# Shaping a nanobody against an archaeal AsnC/Lrp protein

The target, an archaeal transcription regulator AsnC/Lrp ligand binding domain-containing protein (possibly just one domain of it): MVEAYCLISVRPGTSSEIFERVKELDNAISVEAVTGSYDIVAKIKAESLEVLTETVFSEIRGIKGVTSTSTLTVVDLE

The starting nanobody: EVQLVESGGGVVQPGGSLRLSCAASGFTFSDYVMYWYRQAAGIERELIASILSSGRSWYADSVKGRFTISRDNSENTMYLQMNSLRAEDTGLYYCVKMENELGVFSGEDESEHWGQGTLVTVSS

Co-folded model of the target and the binder:
């Protein structure tokens, strides 16, 4: 299993719709609307890096109105 | 240098079929996720299909069941078989390579290389 935080920017006026679409993803374990440089933060838990790649670069980026993403993989520092 | 060259576009009647090709060079093709995007006049580019090096594929709802993405890693070529074409499918179709290798995330998911596009026109 791999975990990542996907930071999502959206076109103005589309945040609520895209937020709900991202919450519908099976592997999105939490989704929050945020302020700052990004509009939505989603925590993704995927069975592999291949599944994570598909989630970010296809499922999330394929939502109309998503303008950019930045994906931060979770690492174990212990 | 990365080069992506699309071909196979043309004019076709509603209900018809076309097969697009994307010839890739300048990188290790089998290491990367490849994409088809399209853009109709006056509309944002739309991601319509993606394919991992393993052949695992994803489709936007607008094309699912009608389009099939495939790749031949030995020929450095990606394909899009488009069936049951509709007027709404008219647009410029782009082959896209992401800068990220499969399984590598750097915190910047936006770097992309785009081809020049091939025009598909669905009209009677």
């Amino acid at each position: 299993m791999v975990e990542a935080y996907c930071l999502i920017s959206v076109r103005p006026g589309t945040s609520s719709e895209i937020f709900e679409r991202v919450k519908e993803l099976d592997n999105a374990i939490s989704v929050e609307a945020v302020t700052g440089s990004y509009d939505i933060v989603a925590k993704i838990k995927a069975e592999s890096l291949e599944v994570l790649t598909e989630t970010v670069f296809s499922e999330i980026r394929g939502i109309k109105g998503v303008t950019s993403t930045s994906t931060l993989t979770v690492v174990d520092l212990e | 240098e990365v080069q992506l060259v699309e071909s196979g576009g043309g004019v076709v009647q509603p209900g018809g079929s076309l097969r697009l090709s994307c010839a890739a060079s300048g990188f290790t093709f089998s290491d990367y996720v490849m994409y088809w995007y399209r853009q109709a006049a006056g509309i944002e580019r739309e991601l319509i299909a993606s394919i991992l090096s393993s052949g695992r594929s994803w489709y936007a709802d607008s094309v699912k069941g009608r389009f099939t993405i495939s790749r031949d890693n030995s020929e450095n070529t990606m394909y899009l078989q488009m069936n049951s074409l509709r007027a709404e499918d008219t647009g410029l179709y782009y082959c896209v390579k992401m800068e990220n290798e499969l399984g590598v995330f750097s915190g910047e998911d936006e770097s992309e290389h785009w081809g020049q596009g091939t025009l598909v026109t669905v009209s009677s």

The site spans a helical stretch of the target, from Leu49 to Gly62, and a strand from Thr67 to Thr73, with a few loop residues nearby. Every structure here is computed, as is the direction of every change in binding, and none has been confirmed by measurement.

Numbering runs sequentially along each chain. All substitutions fall in the nanobody's binding loops, CDR1, CDR2 and CDR3, and each design is built from and compared with the best so far, called the working design.

## Across the binding loops

The first design puts aspartate in place of Met98 and tyrosine in place of both Glu108 and Glu112, and it ranks lower. CDR3 trades two acids for aromatic rings and a hydrophobic side chain for an acid. Neither this variant nor the starting nanobody can be placed reliably on the target, so contacts offer no explanation.

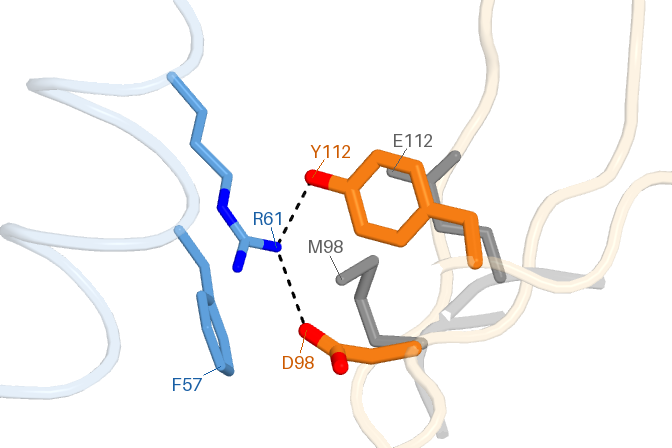
Aspartate in place of Met98 and tyrosine in place of Glu112, with old side chains gray, new ones orange, and target Phe57 and Arg61 blue. Each close-up shows one of several predicted models, with close polar atoms joined by dashes; a bond that most other predictions lack is treated as absent in the text.

Threonine in place of Ser57, with aspartate in place of both Met98 and Glu101, is expected to reduce affinity. Two changes are conservative, while position 98 again turns from oily to charged. The binding mode stays unresolved, and no single substitution can be blamed.

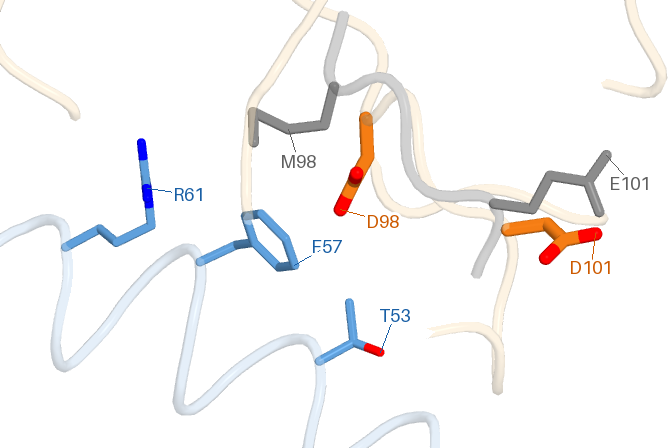
Aspartate in place of Met98 and Glu101, with target Thr53, Phe57 and Arg61.

Isoleucine in place of both Tyr35 and Ser106, plus arginine in place of Ser54, ranks worse. CDR1 loses a ring, CDR2 gains a positive charge and CDR3 becomes more hydrophobic, without any dependable pose emerging.

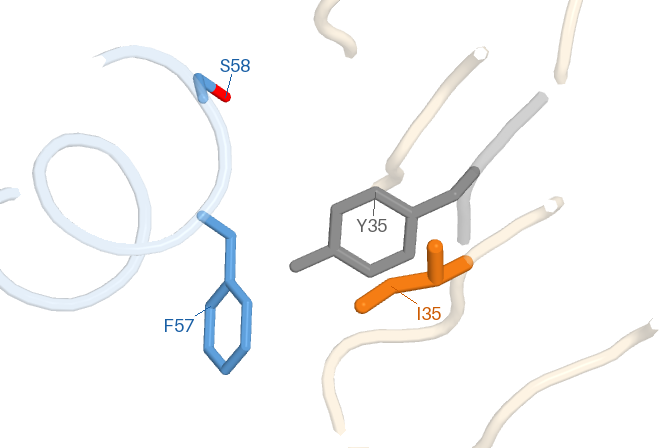
Isoleucine in place of Tyr35, with target Phe57 and Ser58.

Leucine in place of Tyr35, asparagine in place of Arg56 and glutamate in place of Trp58 are predicted to diminish binding. They remove two aromatic side chains and make CDR2 more negative, but there are still no trustworthy contacts to compare.

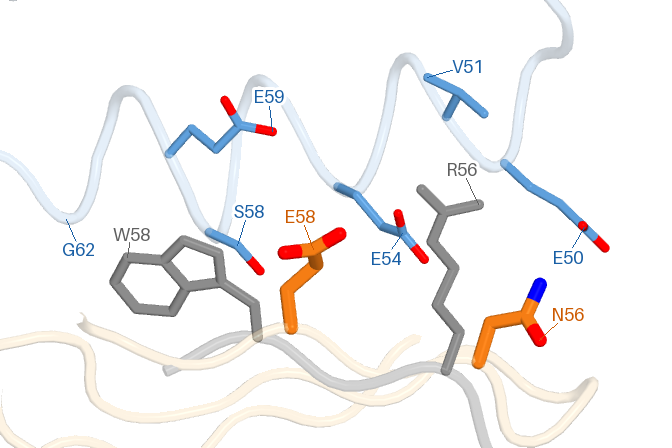
Glutamate in place of Trp58 and asparagine in place of Arg56, with target residues including Glu50, Glu54 and Glu59.

Histidine in place of both Leu52 and Arg56, together with tryptophan in place of Phe105, is expected to hurt. With two polar rings in CDR2 and a larger aromatic in CDR3, the nanobody's placement remains uncertain.

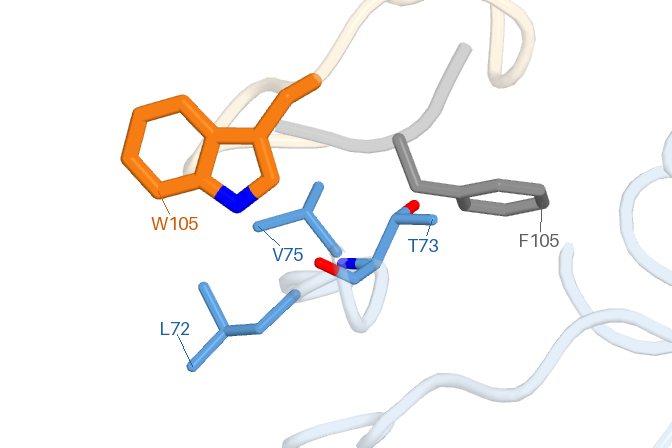
Tryptophan in place of Phe105, with target Leu72, Thr73 and Val75 and the old binder laid onto the new pose.

A design with glutamate in place of Tyr35, methionine in place of Asn100 and asparagine in place of Gly107 ranks lower. It gives up an aromatic ring and a flexible glycine, and again yields no firm structure to interpret. The starting sequence is still the working design.

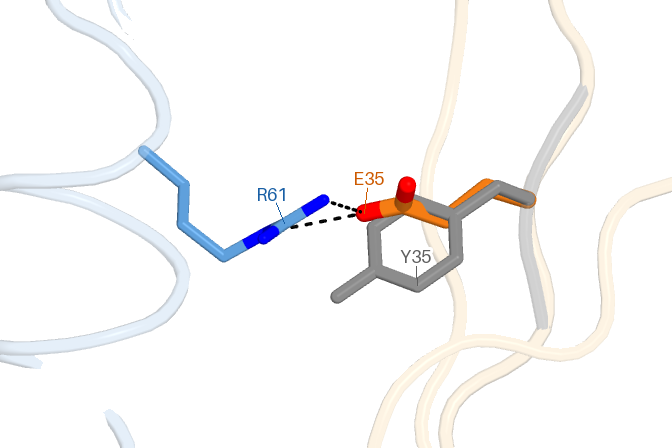
Glutamate in place of Tyr35, with target Arg61 and the old binder superimposed on the new pose.

## The target's helix and strand

Phenylalanine in place of Leu52, aspartate in place of Glu110 and tyrosine in place of Glu112 are predicted to boost binding greatly. The nanobody now adopts a well-defined pose. In CDR2, Phe52 rests against Glu50, Thr53 and Glu54 of the target's helix. In CDR3, Asp110 forms a salt bridge with target Arg61, sits against target Ser68, and hydrogen bonds to that serine and the backbone of target Thr69. The nanobody's Tyr112 meets target Phe57 and hydrogen bonds to target Arg61.

The rings plausibly supply surface to bury while the short acid ties helix and strand to CDR3, though this design cannot divide the credit. All three substitutions enter the working design.

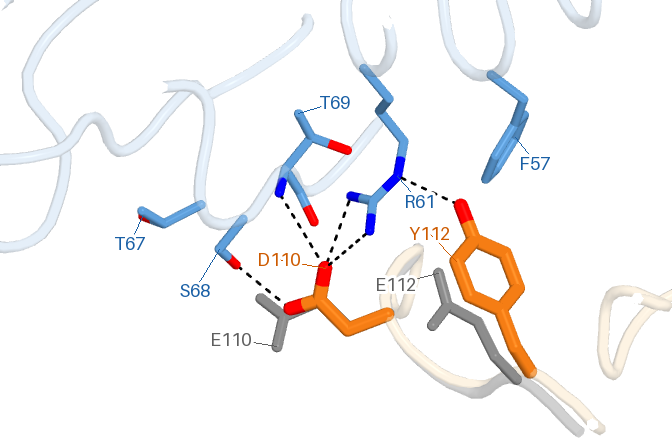
Aspartate in place of Glu110 and tyrosine in place of Glu112, with target Phe57, Arg61 and Thr67 to Thr69.

Asparagine in place of Trp58, on its own, ranks far worse. The tryptophan lies across target Glu54, Ser58 and Glu59, and without it the pose is no longer reliable. A small amide probably cannot cover the length of helix that the broad indole ring does, so the tryptophan stays.

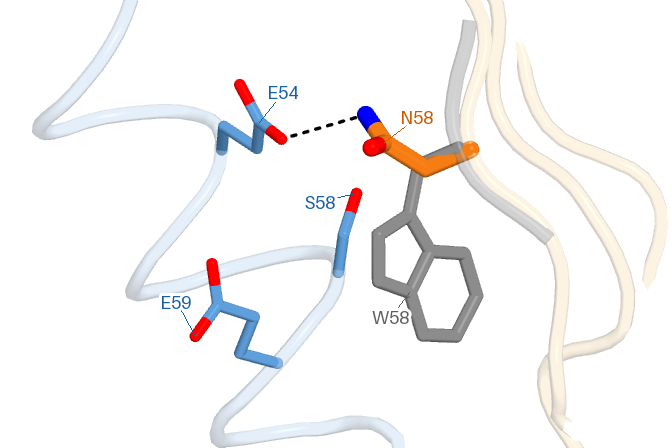
Asparagine in place of Trp58, with target Glu54, Ser58 and Glu59.

Leucine in place of Arg56, arginine in place of Gly103 and isoleucine in place of Asp109 are expected to reduce affinity sharply. In the working design, Arg56 pairs with target Glu54, and Gly103 grazes target Leu49 and Thr53. The nanobody's Asp109 nestles against target Phe57 and hydrogen bonds along the strand from Thr69 to Thr71. The variant has no settled pose. Hydrophobic side chains cannot reproduce those polar bonds, and arginine may crowd the glycine's spot, but the effects cannot be separated.

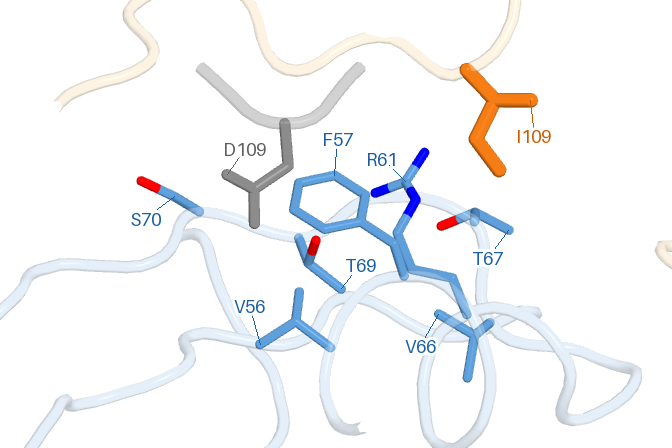
Isoleucine in place of Asp109, laid onto the earlier design's pose, with target residues including Phe57, Thr69 and Ser70.

## Around the target's Phe57

Histidine in place of Leu102, leucine in place of Phe105 and glutamate in place of Asp110 rank far lower. The nanobody's Phe105 fills a patch formed by target Leu49, Leu52, Thr53, Phe57, Thr71 and Thr73, of which the smaller leucine reaches only Leu49. Its Leu102 leans on target Glu50 and Thr53, whereas histidine just brushes target Leu49. Glutamate at 110 keeps the salt bridge but loses the hydrogen bond to target Ser68.

Elsewhere, the nanobody's Ser54 gains a hydrogen bond to target Glu50, and its Leu47 parts from target Gly62. Underfilling the hydrophobic patch is a likely cost, though it need not be the only one.

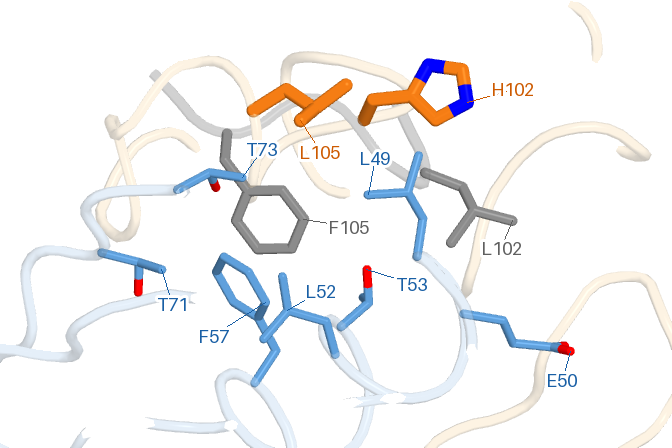
Leucine in place of Phe105 and histidine in place of Leu102, with target residues including Leu49, Thr53 and Phe57.

Glutamine in place of Ser57, leucine in place of Met98 and arginine in place of Glu101 are expected to enhance affinity. The contacts do little to explain why. Leucine sits against target Phe57 as methionine does, glutamine adds only a glancing touch on target Glu54, and position 101 has no lasting contact either way. The nanobody's Tyr112 even loses its packing against target Phe57. The three substitutions are carried forward together.

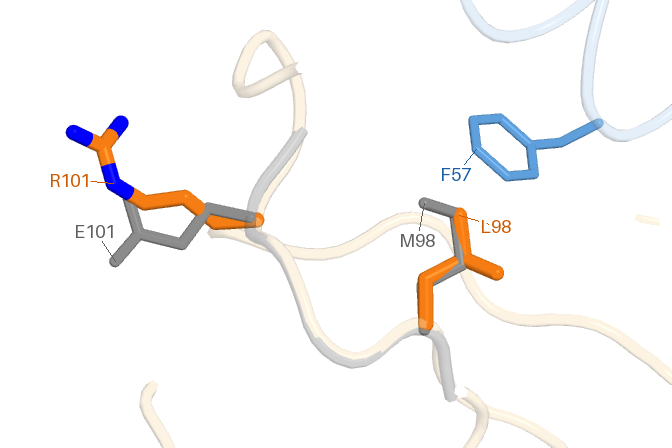
Leucine in place of Met98 and arginine in place of Glu101, with target Phe57.

Valine in place of Phe52, lysine in place of Arg56 and isoleucine in place of Phe105 are predicted to diminish binding severely. Beforehand, the two rings cover the helix and the hydrophobic patch, while the arginine lies against target Glu50 and pairs with target Glu54. Afterward, no convincing pose remains. Lysine preserves the charge, so lost size and shape seem the likelier cause, and the working design stands.

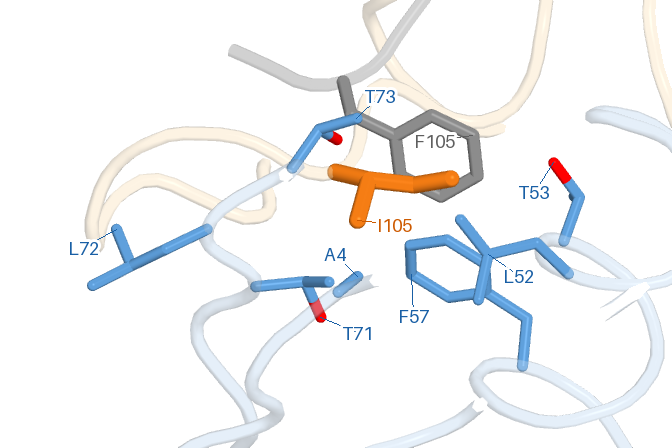
Isoleucine in place of Phe105, with target residues including Leu52, Thr53, Phe57 and Thr71.

## Beside the target's Arg61 and Ser68

Glutamate in place of Asp110, this time alone, ranks worse. The salt bridge to target Arg61 and the bond to the backbone of target Thr69 survive, but the hydrogen bond to target Ser68 goes. With the charge unchanged, the extra methylene appears to spoil the fit.

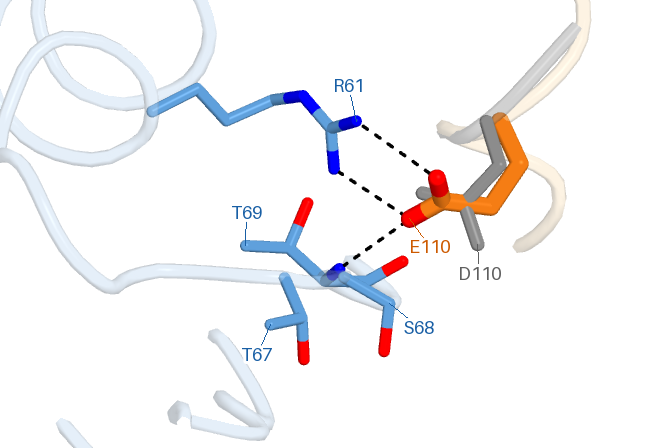
Glutamate in place of Asp110, with target Arg61, Thr67, Ser68 and Thr69.

Asparagine in place of Asp110 ranks about the same, and aspartate is retained. The neutral amide hydrogen bonds to target Arg61 instead of forming a salt bridge, and keeps both the packing against target Ser68 and the bond to the strand's backbone. It too lacks the hydrogen bond to that serine, so this loss alone cannot explain glutamate's result. Length seems to matter more here than charge.

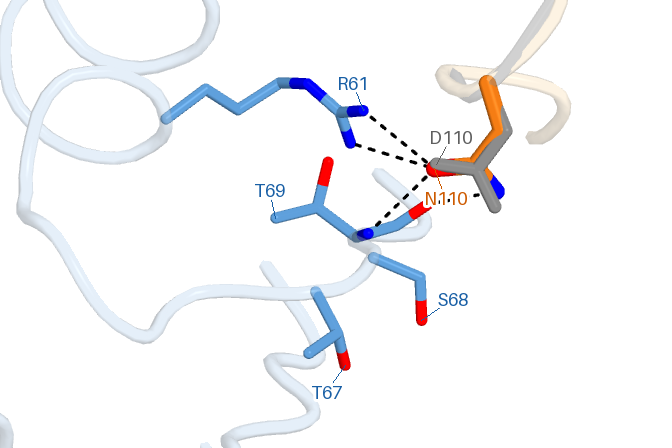
Asparagine in place of Asp110, with target Arg61 and Thr67 to Thr69.

Tyrosine in place of Asp110 is expected to hurt badly. The strand contacts at this position vanish, leaving only a faint touch on target Arg61. The nanobody's Phe105 also loses its packing against target Leu49, as does its Tyr112 against target Arg61. The ring is probably too large and shifts the surrounding loop.

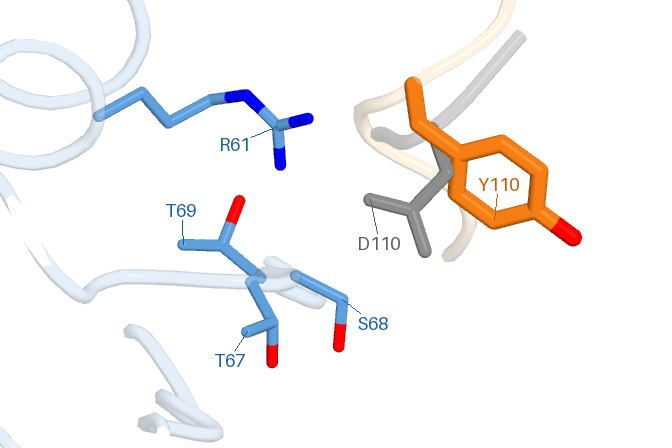
Tyrosine in place of Asp110, with target Arg61 and Thr67 to Thr69.

## The acidic face of the helix

Glutamate in place of Leu102 ranks higher. This is surprising, since the leucine's packing against target Thr53 gives way to a negative charge near target Glu50, which should repel it. However, the nanobody's Arg56 gains a salt bridge to that same target glutamate. A rearrangement of nearby charges may outweigh the repulsion, though that is only an inference. Glu102 joins the working design.

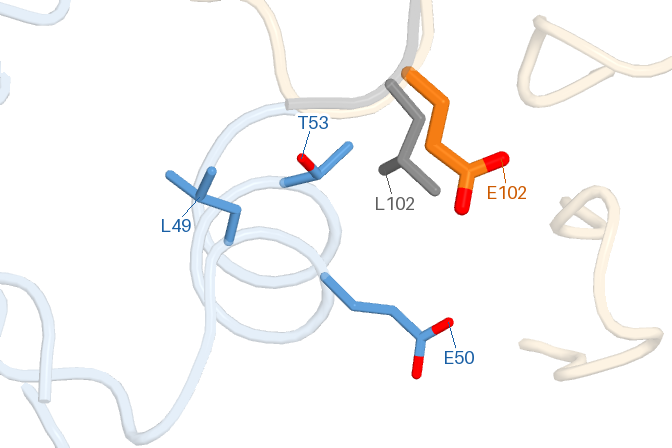
Glutamate in place of Leu102, with target Leu49, Glu50 and Thr53.

Tyrosine in place of Ser50, alanine in place of Phe52 and tryptophan in place of Arg56 are expected to reduce affinity greatly. The serine hydrogen bonds to target Ser58, the phenylalanine covers the helix, and the arginine bridges target Glu50 and Glu54. With all three replaced, the pose becomes uncertain. Crowding, lost packing and lost charge pairing could each contribute.

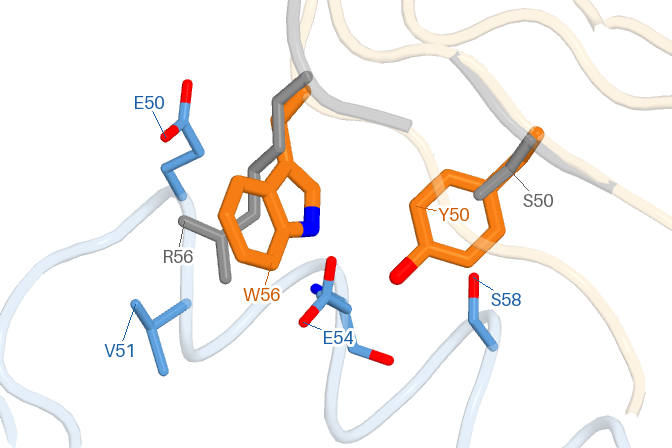
Tryptophan in place of Arg56 and tyrosine in place of Ser50, laid onto the earlier design's pose, with target Glu50, Val51, Glu54 and Ser58.

## Along the strand

Glutamate in place of Asp110, now in the design carrying Glu102, ranks far lower. It keeps the salt bridge to target Arg61 but leaves target Ser68, reaching instead to target Phe57 and hydrogen bonding with target Thr69 and Thr71. Meanwhile, the nanobody's Asp109 loses its hold on target Phe57 and Thr69. The longer acid seems to take over its neighbor's partners, a reminder that new contacts at one position can come at another's expense.

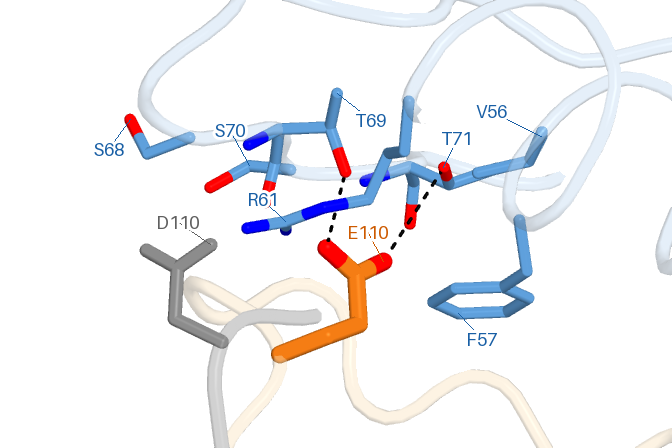
Glutamate in place of Asp110, with target residues including Phe57, Arg61 and Ser68 to Thr71.

## The whole interface

The best design overall carries Phe52, Gln57, Leu98, Arg101, Glu102, Asp110 and Tyr112. It ranks far above the start and has a confidently predicted interface.

Its sequence: EVQLVESGGGVVQPGGSLRLSCAASGFTFSDYVMYWYRQAAGIERELIASIFSSGRQWYADSVKGRFTISRDNSENTMYLQMNSLRAEDTGLYYCVKLENREGVFSGEDDSYHWGQGTLVTVSS

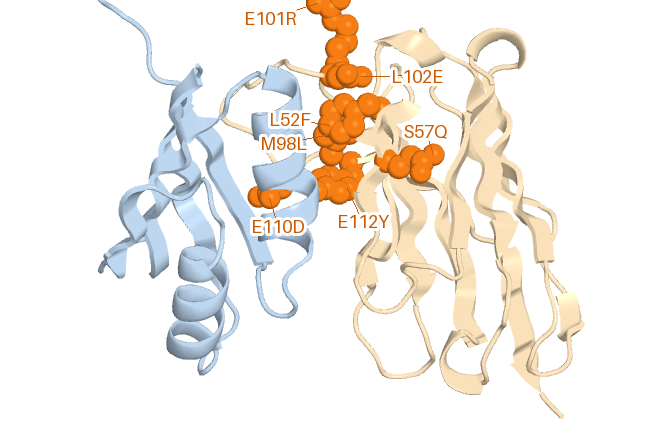
The whole final complex, with the target pale blue, the nanobody pale orange, and side chains that differ from the start as orange spheres.

Along the target's helix, the predictions favor broad aromatic side chains at nanobody positions 52 and 58, with an arginine at 56 to meet target Glu50 and Glu54. The case for Trp58 is clearest, because it is changed alone. The nanobody's Ser50 and Ser54 add hydrogen bonds, while in its framework Leu47 rests on the helix and Glu44 pairs with target Arg11. Glutamate is favored over leucine at 102, despite the like charge nearby.

Around target Phe57, the modelled interface uses hydrophobic packing from the nanobody's Tyr35, Leu98 and especially Phe105. Toward the strand and target Arg61, it uses Asp109, Tyr112 and a short polar side chain at 110, either aspartate or asparagine.

The predictions argue most directly against lengthening or enlarging residue 110 and against trading Trp58 for a small polar residue. With less certainty, since these substitutions come in groups, they also argue against shrinking Phe52 or Phe105 and against removing the charges of Arg56 or Asp109.